# Substitutions in a minibinder against a PorT family protein

The starting design is a 71-residue, three-helix minibinder that lies across a largely hydrophobic β-sheet surface of a PorT family protein from Bacteroidales. All structures and changes in binding described here come from computation, not experiment.

Target sequence: MKRYILLLALLPLIAVNAFSQNEKSLYLGLYASPNVMWLHSNNNSVEPTQSKLGFSYGLMADITLGDYYALATGLEIAQLGGKMNWTDTNGTTPTPMMANYSLKYLEIPLALKMQTAKINDMSFYGRFGGGLGVRLDAKADINANLNQTVTSDVQLLRAFFSIGGGIEYTIAYNTRLFAGIIYKSGLTNTFKQDDWSVKANALSLNVGVIF

Starting binder: DEDDDKRIKVDIIKAFLEVIVGNDENSEDAAILLAAFIALLEAKDDNDDDDDDYDEIREVVEEILEKVLDD

Folding the sequences together gives this model.
Amino acid sequence: MKRYILLLALLPLIAVNAFSQNEKSLYLGLYASPNVMWLHSNNNSVEPTQSKLGFSYGLMADITLGDYYALATGLEIAQLGGKMNWTDTNGTTPTPMMANYSLKYLEIPLALKMQTAKINDMSFYGRFGGGLGVRLDAKADINANLNQTVTSDVQLLRAFFSIGGGIEYTIAYNTRLFAGIIYKSGLTNTFKQDDWSVKANALSLNVGVIF
Amino acid sequence: DEDDDKRIKVDIIKAFLEVIVGNDENSEDAAILLAAFIALLEAKDDNDDDDDDYDEIREVVEEILEKVLDD
């Protein structure tokens, strides 16, 4: 009776040690991310009119949680933006406004990454979660006024949801290339104007190296 | 053959960094990311003697950061 209890208690300890001994706890990576970005309005105070192409880049840090799971985080210099129209009624005559926003954020993603077993040096992954961002810059072309600084109109902080997936391919010992698609959906208002409810979204292709 | 694998890794990382830096006309943003990268590489290197590749990678990142800051 007591012998079996001791054996049962040892099994969890042996399993934990085996995972710890054979598991690399942190993987670092670099990536470039061409994207399509746009603004979405929840009301009629402004009208998004056109998406834009952007380019983002970043560091990734995958903290392993098990054989097939990781906490995916990192640091990204993200471009966001889009084109919008509205009517300015603050003057004596309603004035049509057309703006082309170019926004830049420092983003910290926090997502769960799920990965398949490696077959022929290839594995597939999915990820979902979110992140936080801090505004680095905000520019806009507004009617005839080009490249205007509009940081006073843009919220300092953002939160976003993200989901995506891709492939990883091992090219050398401890070196993998990866390519994936990530969708980011803004959760917080991008602009400070009270009657605007605008979110910044992107669809990105991430291409990079893990080491 | 191990030296060749390490060189391939370092060369790929250098190529990605040069593309990233070349596409961002605001060098301050690239510098933030490069400085964070150096800090993560140093933190990992301090905790582990298994992989000398991180020393070479850190040197490449530091060289690129110096060029970015000199501009």
């Amino acid at each position: 009776m007591k012998r079996y209890i001791l054996l049962l208690a040892l099994l969890p300890l042996i399993a934990v040690n085996a995972f710890s001994q054979n598991e690399k706890s942190l993987y670092l990576g670099l990536y470039a991310s061409p994207n399509v970005m746009w603004l979405h309005s929840n009301n009629n105070s402004v009208e998004p009119t056109q998406s834009k192409l952007g380019f983002s880049y970043g560091l990734m840090a995958d903290i392993t949680l098990g054989d097939y799971y990781a906490l995916a985080t990192g640091l990204e210099i993200a471009q966001l933006g889009g084109k919008m129209n509205w009517t300015d009624t603050n003057g004596t005559t309603p004035t049509p406004m057309m703006a082309n926003y170019s926004l830049k954020y420092l983003e910290i993603p926090l997502a769960l990454k799920m990965q398949t077993a490696k077959i022929n040096d290839m594995s597939f992954y999915g990820r979902f979660g979110g992140g936080l961002g801090v505004r680095l810059d905000a520019k806009a072309d507004i009617n005839a006024n080009l490249n205007q600084t509009v940081t006073s109109d843009v919220q300092l902080l953002r939160a976003f949801f993200s989901i995506g997936g891709g492939i990883e391919y091992t090219i050398a010992y401890n070196t993998r290339l990866f390519a994936g698609i990530i969708y980011k959906s803004g959760l917080t208002n991008t602009f400070k104007q009270d009657d605007w409810s605008v979110k910044a979204n992107a669809l990105s292709l991430n291409v990079g190296v893990i080491f | 053959d191990e030296d060749d694998d390490k060189r391939i890794k370092v060369d790929i990382i250098k190529a990605f960094l040069e593309v990233i830096v070349g596409n961002d006309e605001n060098s301050e943003d690239a510098a933030i990311l490069l400085a964070a990268f150096i800090a993560l590489l140093e933190a990992k290197d301090d905790n582990d003697d298994d992989d000398d590749d991180y020393d070479e990678i850190r040197e490449v990142v530091e060289e690129i950061l110096e060029k970015v800051l000199d501009d």

In binder helix 1, I12, F16, L17 and I20 cover target residues including L177, V209, L30 and Y57. From helix 2, L33, F37 and L40 cover target Y57 to L59, L30 and L28. Side chains from all three helices gather around target F211, while binder D24 and D29 form salt bridges with target K104. Each round modifies the incumbent, the best design so far.

## Round 1: I32→F

Binder I32, in helix 2, only grazes target L106. With phenylalanine here, predicted binding is essentially unchanged, and the incumbent stays. The ring rests against L106, and binder L33 gains contact with target L75, but this added nonpolar contact appears to count for little by itself.

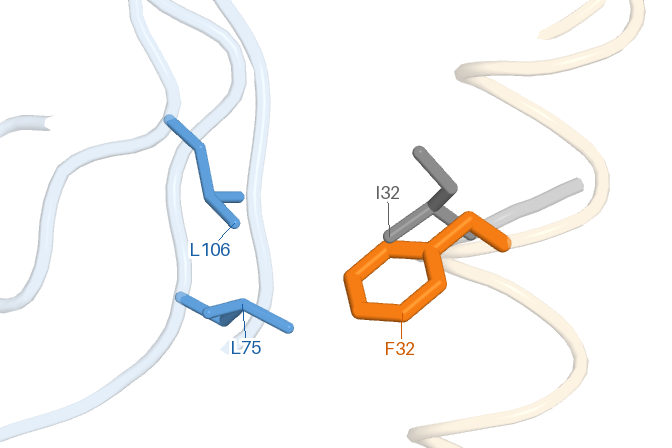
I32→F near target L75 and L106, with the old side chain in gray, the new one in orange and target residues in blue. These views use one predicted model apiece and draw its polar contacts as dashes; the text goes by what most predictions agree on, which may be fewer bonds.

## Round 2: F16→Y

In helix 1, binder F16 lies over target V207, G208 and V209. The tyrosine variant ranks about level with the incumbent and is not kept. Y16 sits instead against target L30, Y31 and A32, hydrogen bonding to the backbone of Y31 and G58. These bonds may only repay the cost of burying a hydroxyl and leaving the original contacts.

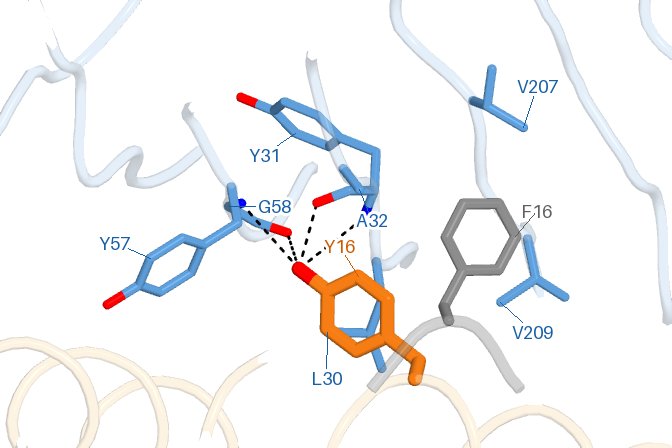
F16→Y among target L30, Y31, A32, G58, V207 and V209.

## Round 3: L40→I

Binder L40, in helix 2, contacts target L28. Its β-branched isomer makes no clear difference to predicted binding, so leucine remains. I40 still meets L28 and binder L33 picks up target L75, but binder K44 loses its hydrogen bond to the backbone of target L26. Gain and loss may roughly cancel.

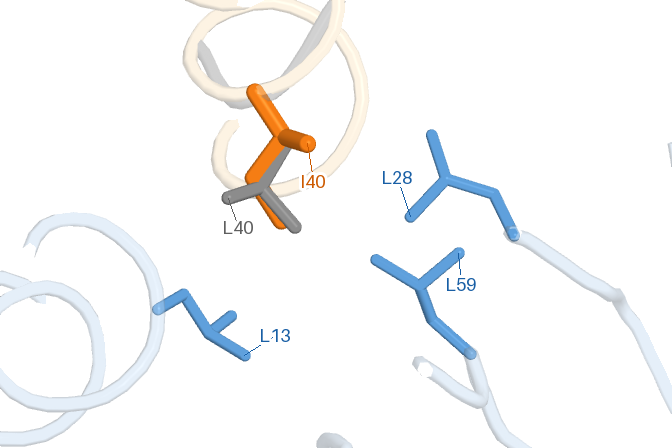
L40→I near target L13, L28 and L59, with the old binder superimposed on the new pose.

## Round 4: K9→L + D29→T + L33→S + L41→A

Binder K9, in helix 1, touches target T175 and F211. In helix 2, D29 meets target I77 and pairs with K104, L33 covers target Y57 to L59, and L41 adjoins target F211. Predicted binding is far weaker, and the set is discarded. The variant cannot be placed reliably, so its contacts are unknown. Removing a salt bridge while shrinking two hydrophobic side chains is a plausible cause, though no substitution can be singled out.

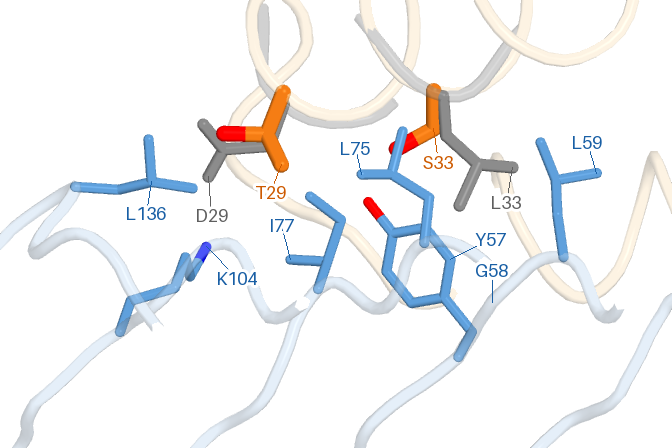
D29→T and L33→S overlaid on the earlier pose, near target Y57, L59, I77 and K104.

## Round 5: L33→F

Binder L33 sits over target Y57, G58 and L59. The phenylalanine variant ranks higher and becomes the incumbent. F33 keeps those partners and also reaches target L30 and I77. Because glycine has no side chain, G58 probably leaves a hollow that the ring fills better than leucine does.

Elsewhere, binder I20, L40 and K44 gain packing against target A32, L59 and L26, respectively. Binder D29 leaves target I77, and the backbone of binder A30 loses a hydrogen bond to target Y57.

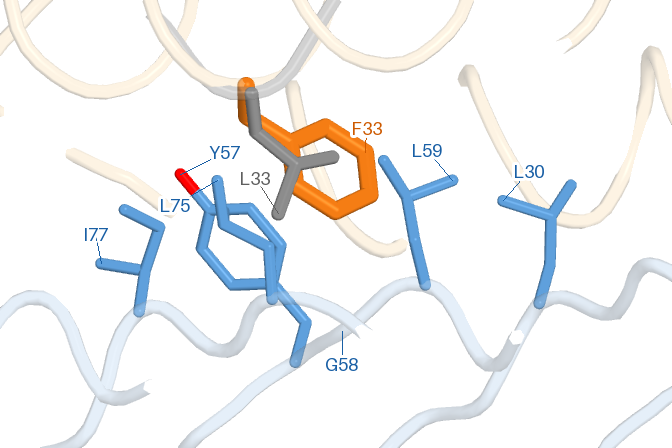
L33→F beside target L30, Y57, G58, L59 and I77, with the old binder superimposed on the new pose.

## Round 6: E28→D

In the incumbent, binder E28 of helix 2 lies against target K2 and forms a salt bridge with it. Shortening the side chain leaves the ranking about the same, and glutamate is retained. D28 preserves the salt bridge without the packing, which may be enough here. Binder F16 loses contact with target Y31 and A32, and binder F33 with target L30, at no evident cost.

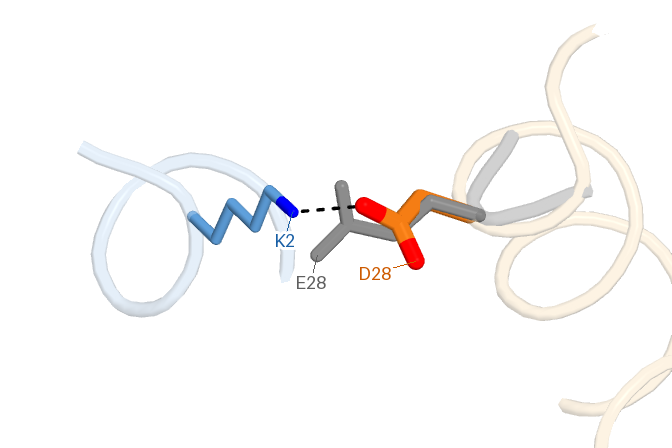
E28→D beside target K2.

## Round 7: F16→I

Binder F16 now contacts target Y31, A32, V207 and G208. Predicted binding is improved by isoleucine, which is carried forward. I16 touches target L30, Y31, G208 and V209. Along the same helix, binder K9 gains target T175, I12 gains target L177, and I20 moves from target A32 to L30. Binder A39 loses target L13.

A compact aliphatic side chain may let helix 1 settle against the sheet better than either phenylalanine or tyrosine allows.

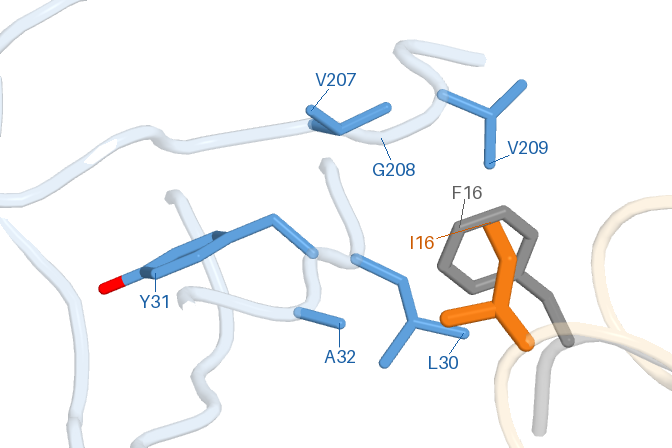
F16→I among target L30, Y31, A32 and V207 to V209.

## Round 8: E28→D

This substitution recurs in an incumbent where binder E28 has no persistent target partner. Predicted binding is effectively unchanged, and E28 stays. D28 also finds no lasting contact, consistent with a position where the length of an acidic side chain matters little.

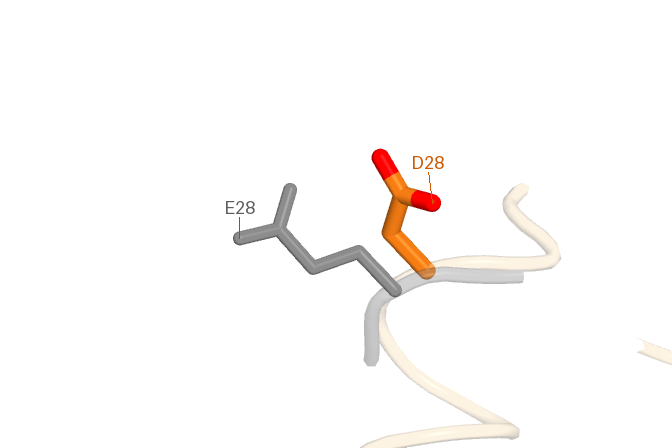
E28→D, with no target residue near enough to be drawn.

## Round 9: I13→L + D29→T + F33→N + A43→T

Binder I13, in helix 1, touches target F211. In helix 2, D29 pairs with target K104, F33 spans the patch around target G58, and A43 has no regular partner. The variant ranks far lower and is dropped. No dependable binding arrangement emerges. Replacing the central ring with a small polar amide is likely costly, as is removing the charge at position 29, but the effects cannot be separated.

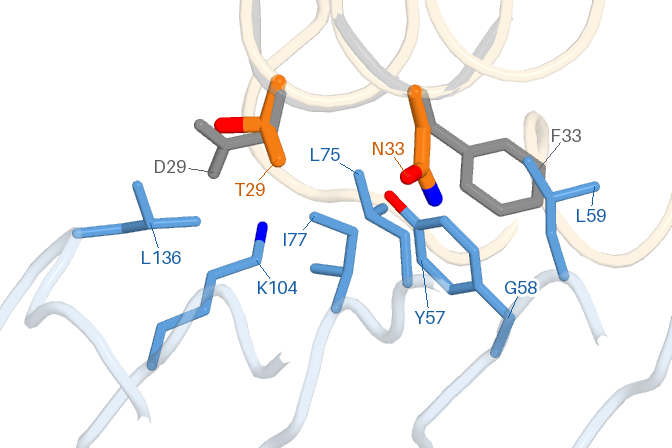
F33→N and D29→T overlaid on the earlier pose, near target Y57, G58, L59, I77 and K104.

## Round 10: I20→V + N26→Y + A30→Q + L40→K

Binder I20 contacts target L30 and Y57, and binder L40 contacts target L28 and L59. The binder's loop residue N26 and helix 2 residue A30 only brush target K104 and Y57, respectively. Predicted binding is greatly reduced, so the incumbent stands. The variant's position on the target is uncertain. K40 would bring a charge against leucines and V20 would offer less nonpolar surface, although the other substitutions may also contribute.

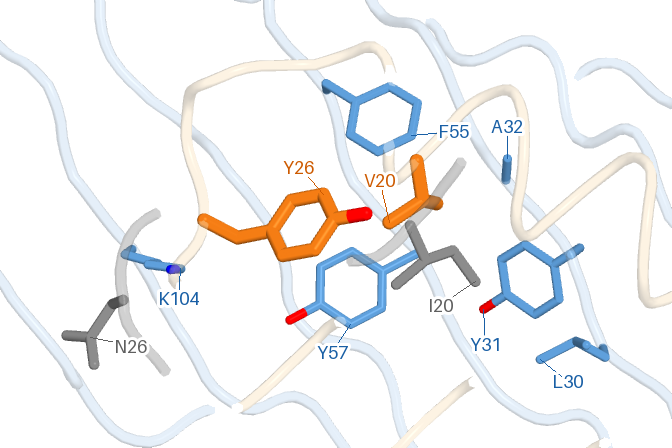
I20→V and N26→Y overlaid on the earlier pose, near target L30, F55, Y57 and K104.

## Round 11: V19→F

Binder V19, in helix 1, makes marginal contact with target F55. The larger residue ranks about equally and is not adopted. F19 does lie against F55, but binder I16 loses target Y31 and binder L41 loses target F211. Those losses may offset the new aromatic contact.

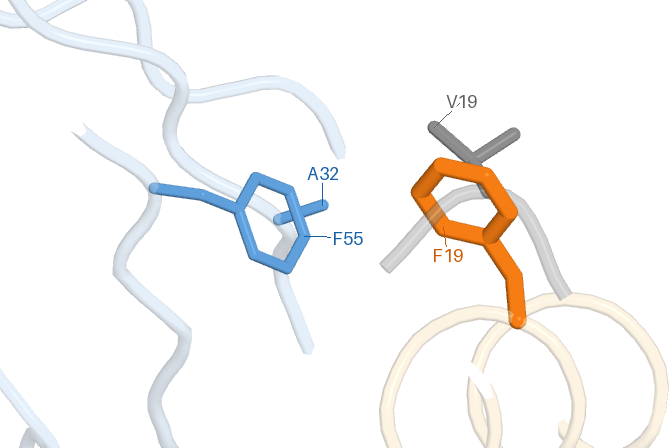
V19→F near target A32 and F55.

## Round 12: D24→A

From the loop after helix 1, binder D24 rests against target Y57, hydrogen bonds to it and pairs with target K104. Predicted binding holds roughly steady with alanine, and the incumbent keeps D24. A24 still touches Y57, while binder E25 takes over the salt bridge to K104, which probably cushions the loss. Binder I12 also gains target I171, and binder F33 loses target I77.

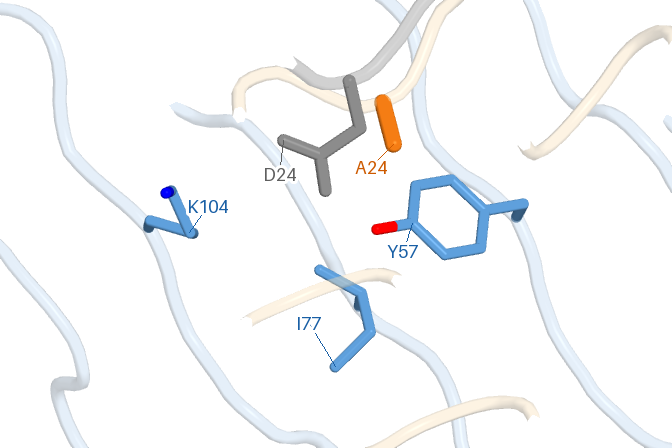
D24→A near target Y57, I77 and K104.

## Round 13: L17→R + V19→R + A39→Q + K44→E

In helix 1, binder L17 contacts target L30, and V19 skims target F55. In helix 2, A39 has no stable partner, while K44 touches target L28, hydrogen bonds to the backbone of target L26 and lies near the like-charged target K24. This combination ranks far below the incumbent and is rejected.

The model gives it no trustworthy placement. E44 could in principle relieve repulsion from K24, but any benefit seems outweighed, perhaps by the cost of pressing arginines against a nonpolar surface.

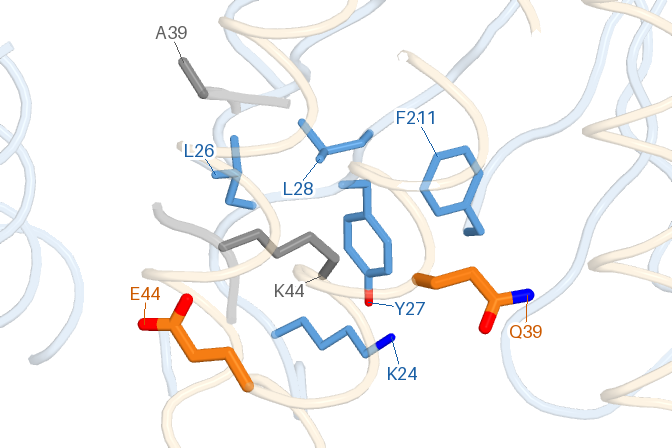
K44→E and A39→Q overlaid on the earlier pose, near target K24, L26, L28 and F211.

## Round 14: I12→A + A30→L + I32→F + N47→Y

Binder I12, in helix 1, contacts target L177 and V209. In helix 2, A30 scarcely reaches target Y57, and neither I32 nor N47 has a consistent partner. Predicted binding is stronger, and all four substitutions pass into the incumbent.

Binder L30 now rests on target Y57, F32 on target L75 and L106, and Y47 on target L26. A12 retains only V209, which binder I16 no longer touches. Binder D5 gains target Y173, and I8 gains target I171 and A172. Broader coverage by helix 2 and closer seating of the start of helix 1 may both help. No substitution can take sole credit, and I32→F alone makes little difference in round 1.

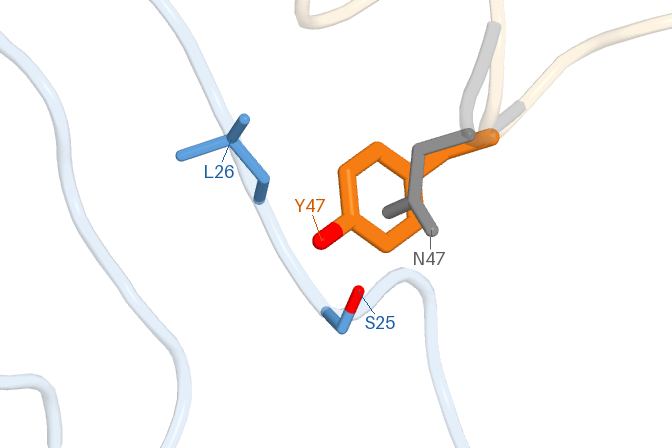
N47→Y beside target S25 and L26.

## Round 15: I8→S + V19→S + I20→T + L30→F

In binder helix 1, I8 contacts target I171 and A172, V19 contacts target F55, and I20 contacts target L30 and Y57. Binder L30 meets Y57 from helix 2. Together, the substitutions make predicted binding much weaker, and none is kept.

S8 has no lasting contact, and S19 only grazes target A32 and F55. T20 meets target A32 and Y57, and F30 stays on Y57. Binder K9 and D29 lose packing against target T175 and K104, respectively. Making helix 1 more polar likely erodes its hydrophobic contact, though an effect of F30 cannot be excluded.

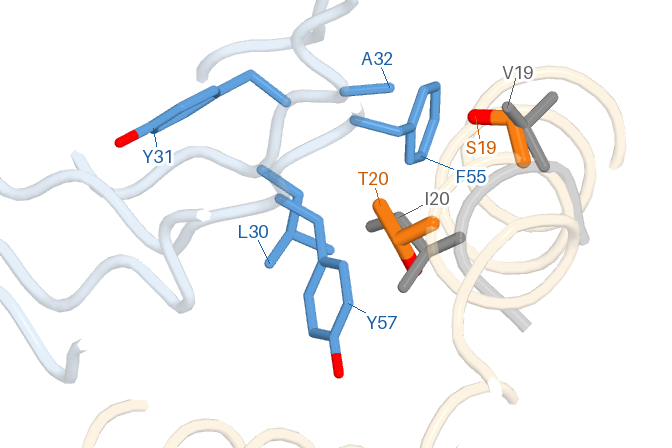
I20→T and V19→S near target L30, Y31, A32, F55 and Y57.

## Final design: I12→A + F16→I + A30→L + I32→F + L33→F + N47→Y

The best design overall is that of round 14, which includes the substitutions from rounds 5 and 7. It ranks far higher than the start, and its interface is predicted with confidence.

Final binder: DEDDDKRIKVDAIKAILEVIVGNDENSEDLAFFLAAFIALLEAKDDYDDDDDDYDEIREVVEEILEKVLDD

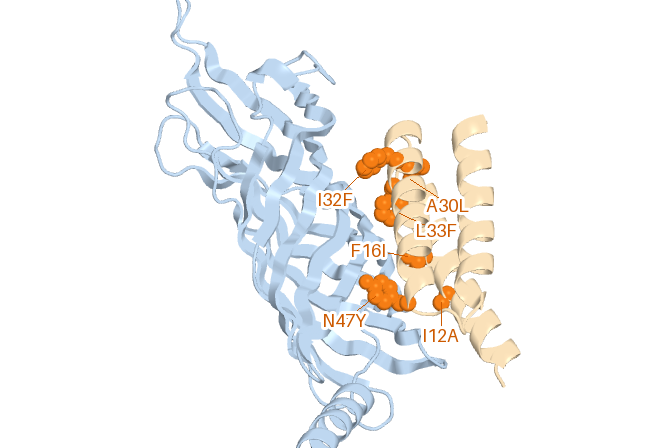
The final complex, with the target in pale blue, the binder in pale orange and side chains that differ from the start as orange spheres.

## What this target wants from a binder

The predictions favor a broad hydrophobic face fitted to the target's sheet. The clearest preferences are phenylalanine over leucine at binder position 33, above target G58, and isoleucine over phenylalanine at position 16, near target G208. Nonpolar binder residues at 17, 20, 37 and 40 cover target L28, L30, Y57 and L59, while binder I13, L41, Y54 and I57 surround target F211. Alanine at binder position 12, leucine at 30 and aromatics at 32 and 47 are favored as a group.

Among polar contacts, the best design keeps acidic side chains near target K104, although binder D24 appears dispensable when E25 can step in. It also keeps the hydrogen bond from binder K44 to the backbone of target L26.

Extra bulk alone at binder position 19 or 32 brings no clear predicted gain. The main thing to avoid is polar or charged side chains on the hydrophobic face, as at binder positions 8, 17, 19, 20, 33 and 40. That evidence comes only from combined substitutions, but every variant with a large drop in predicted binding includes such a change.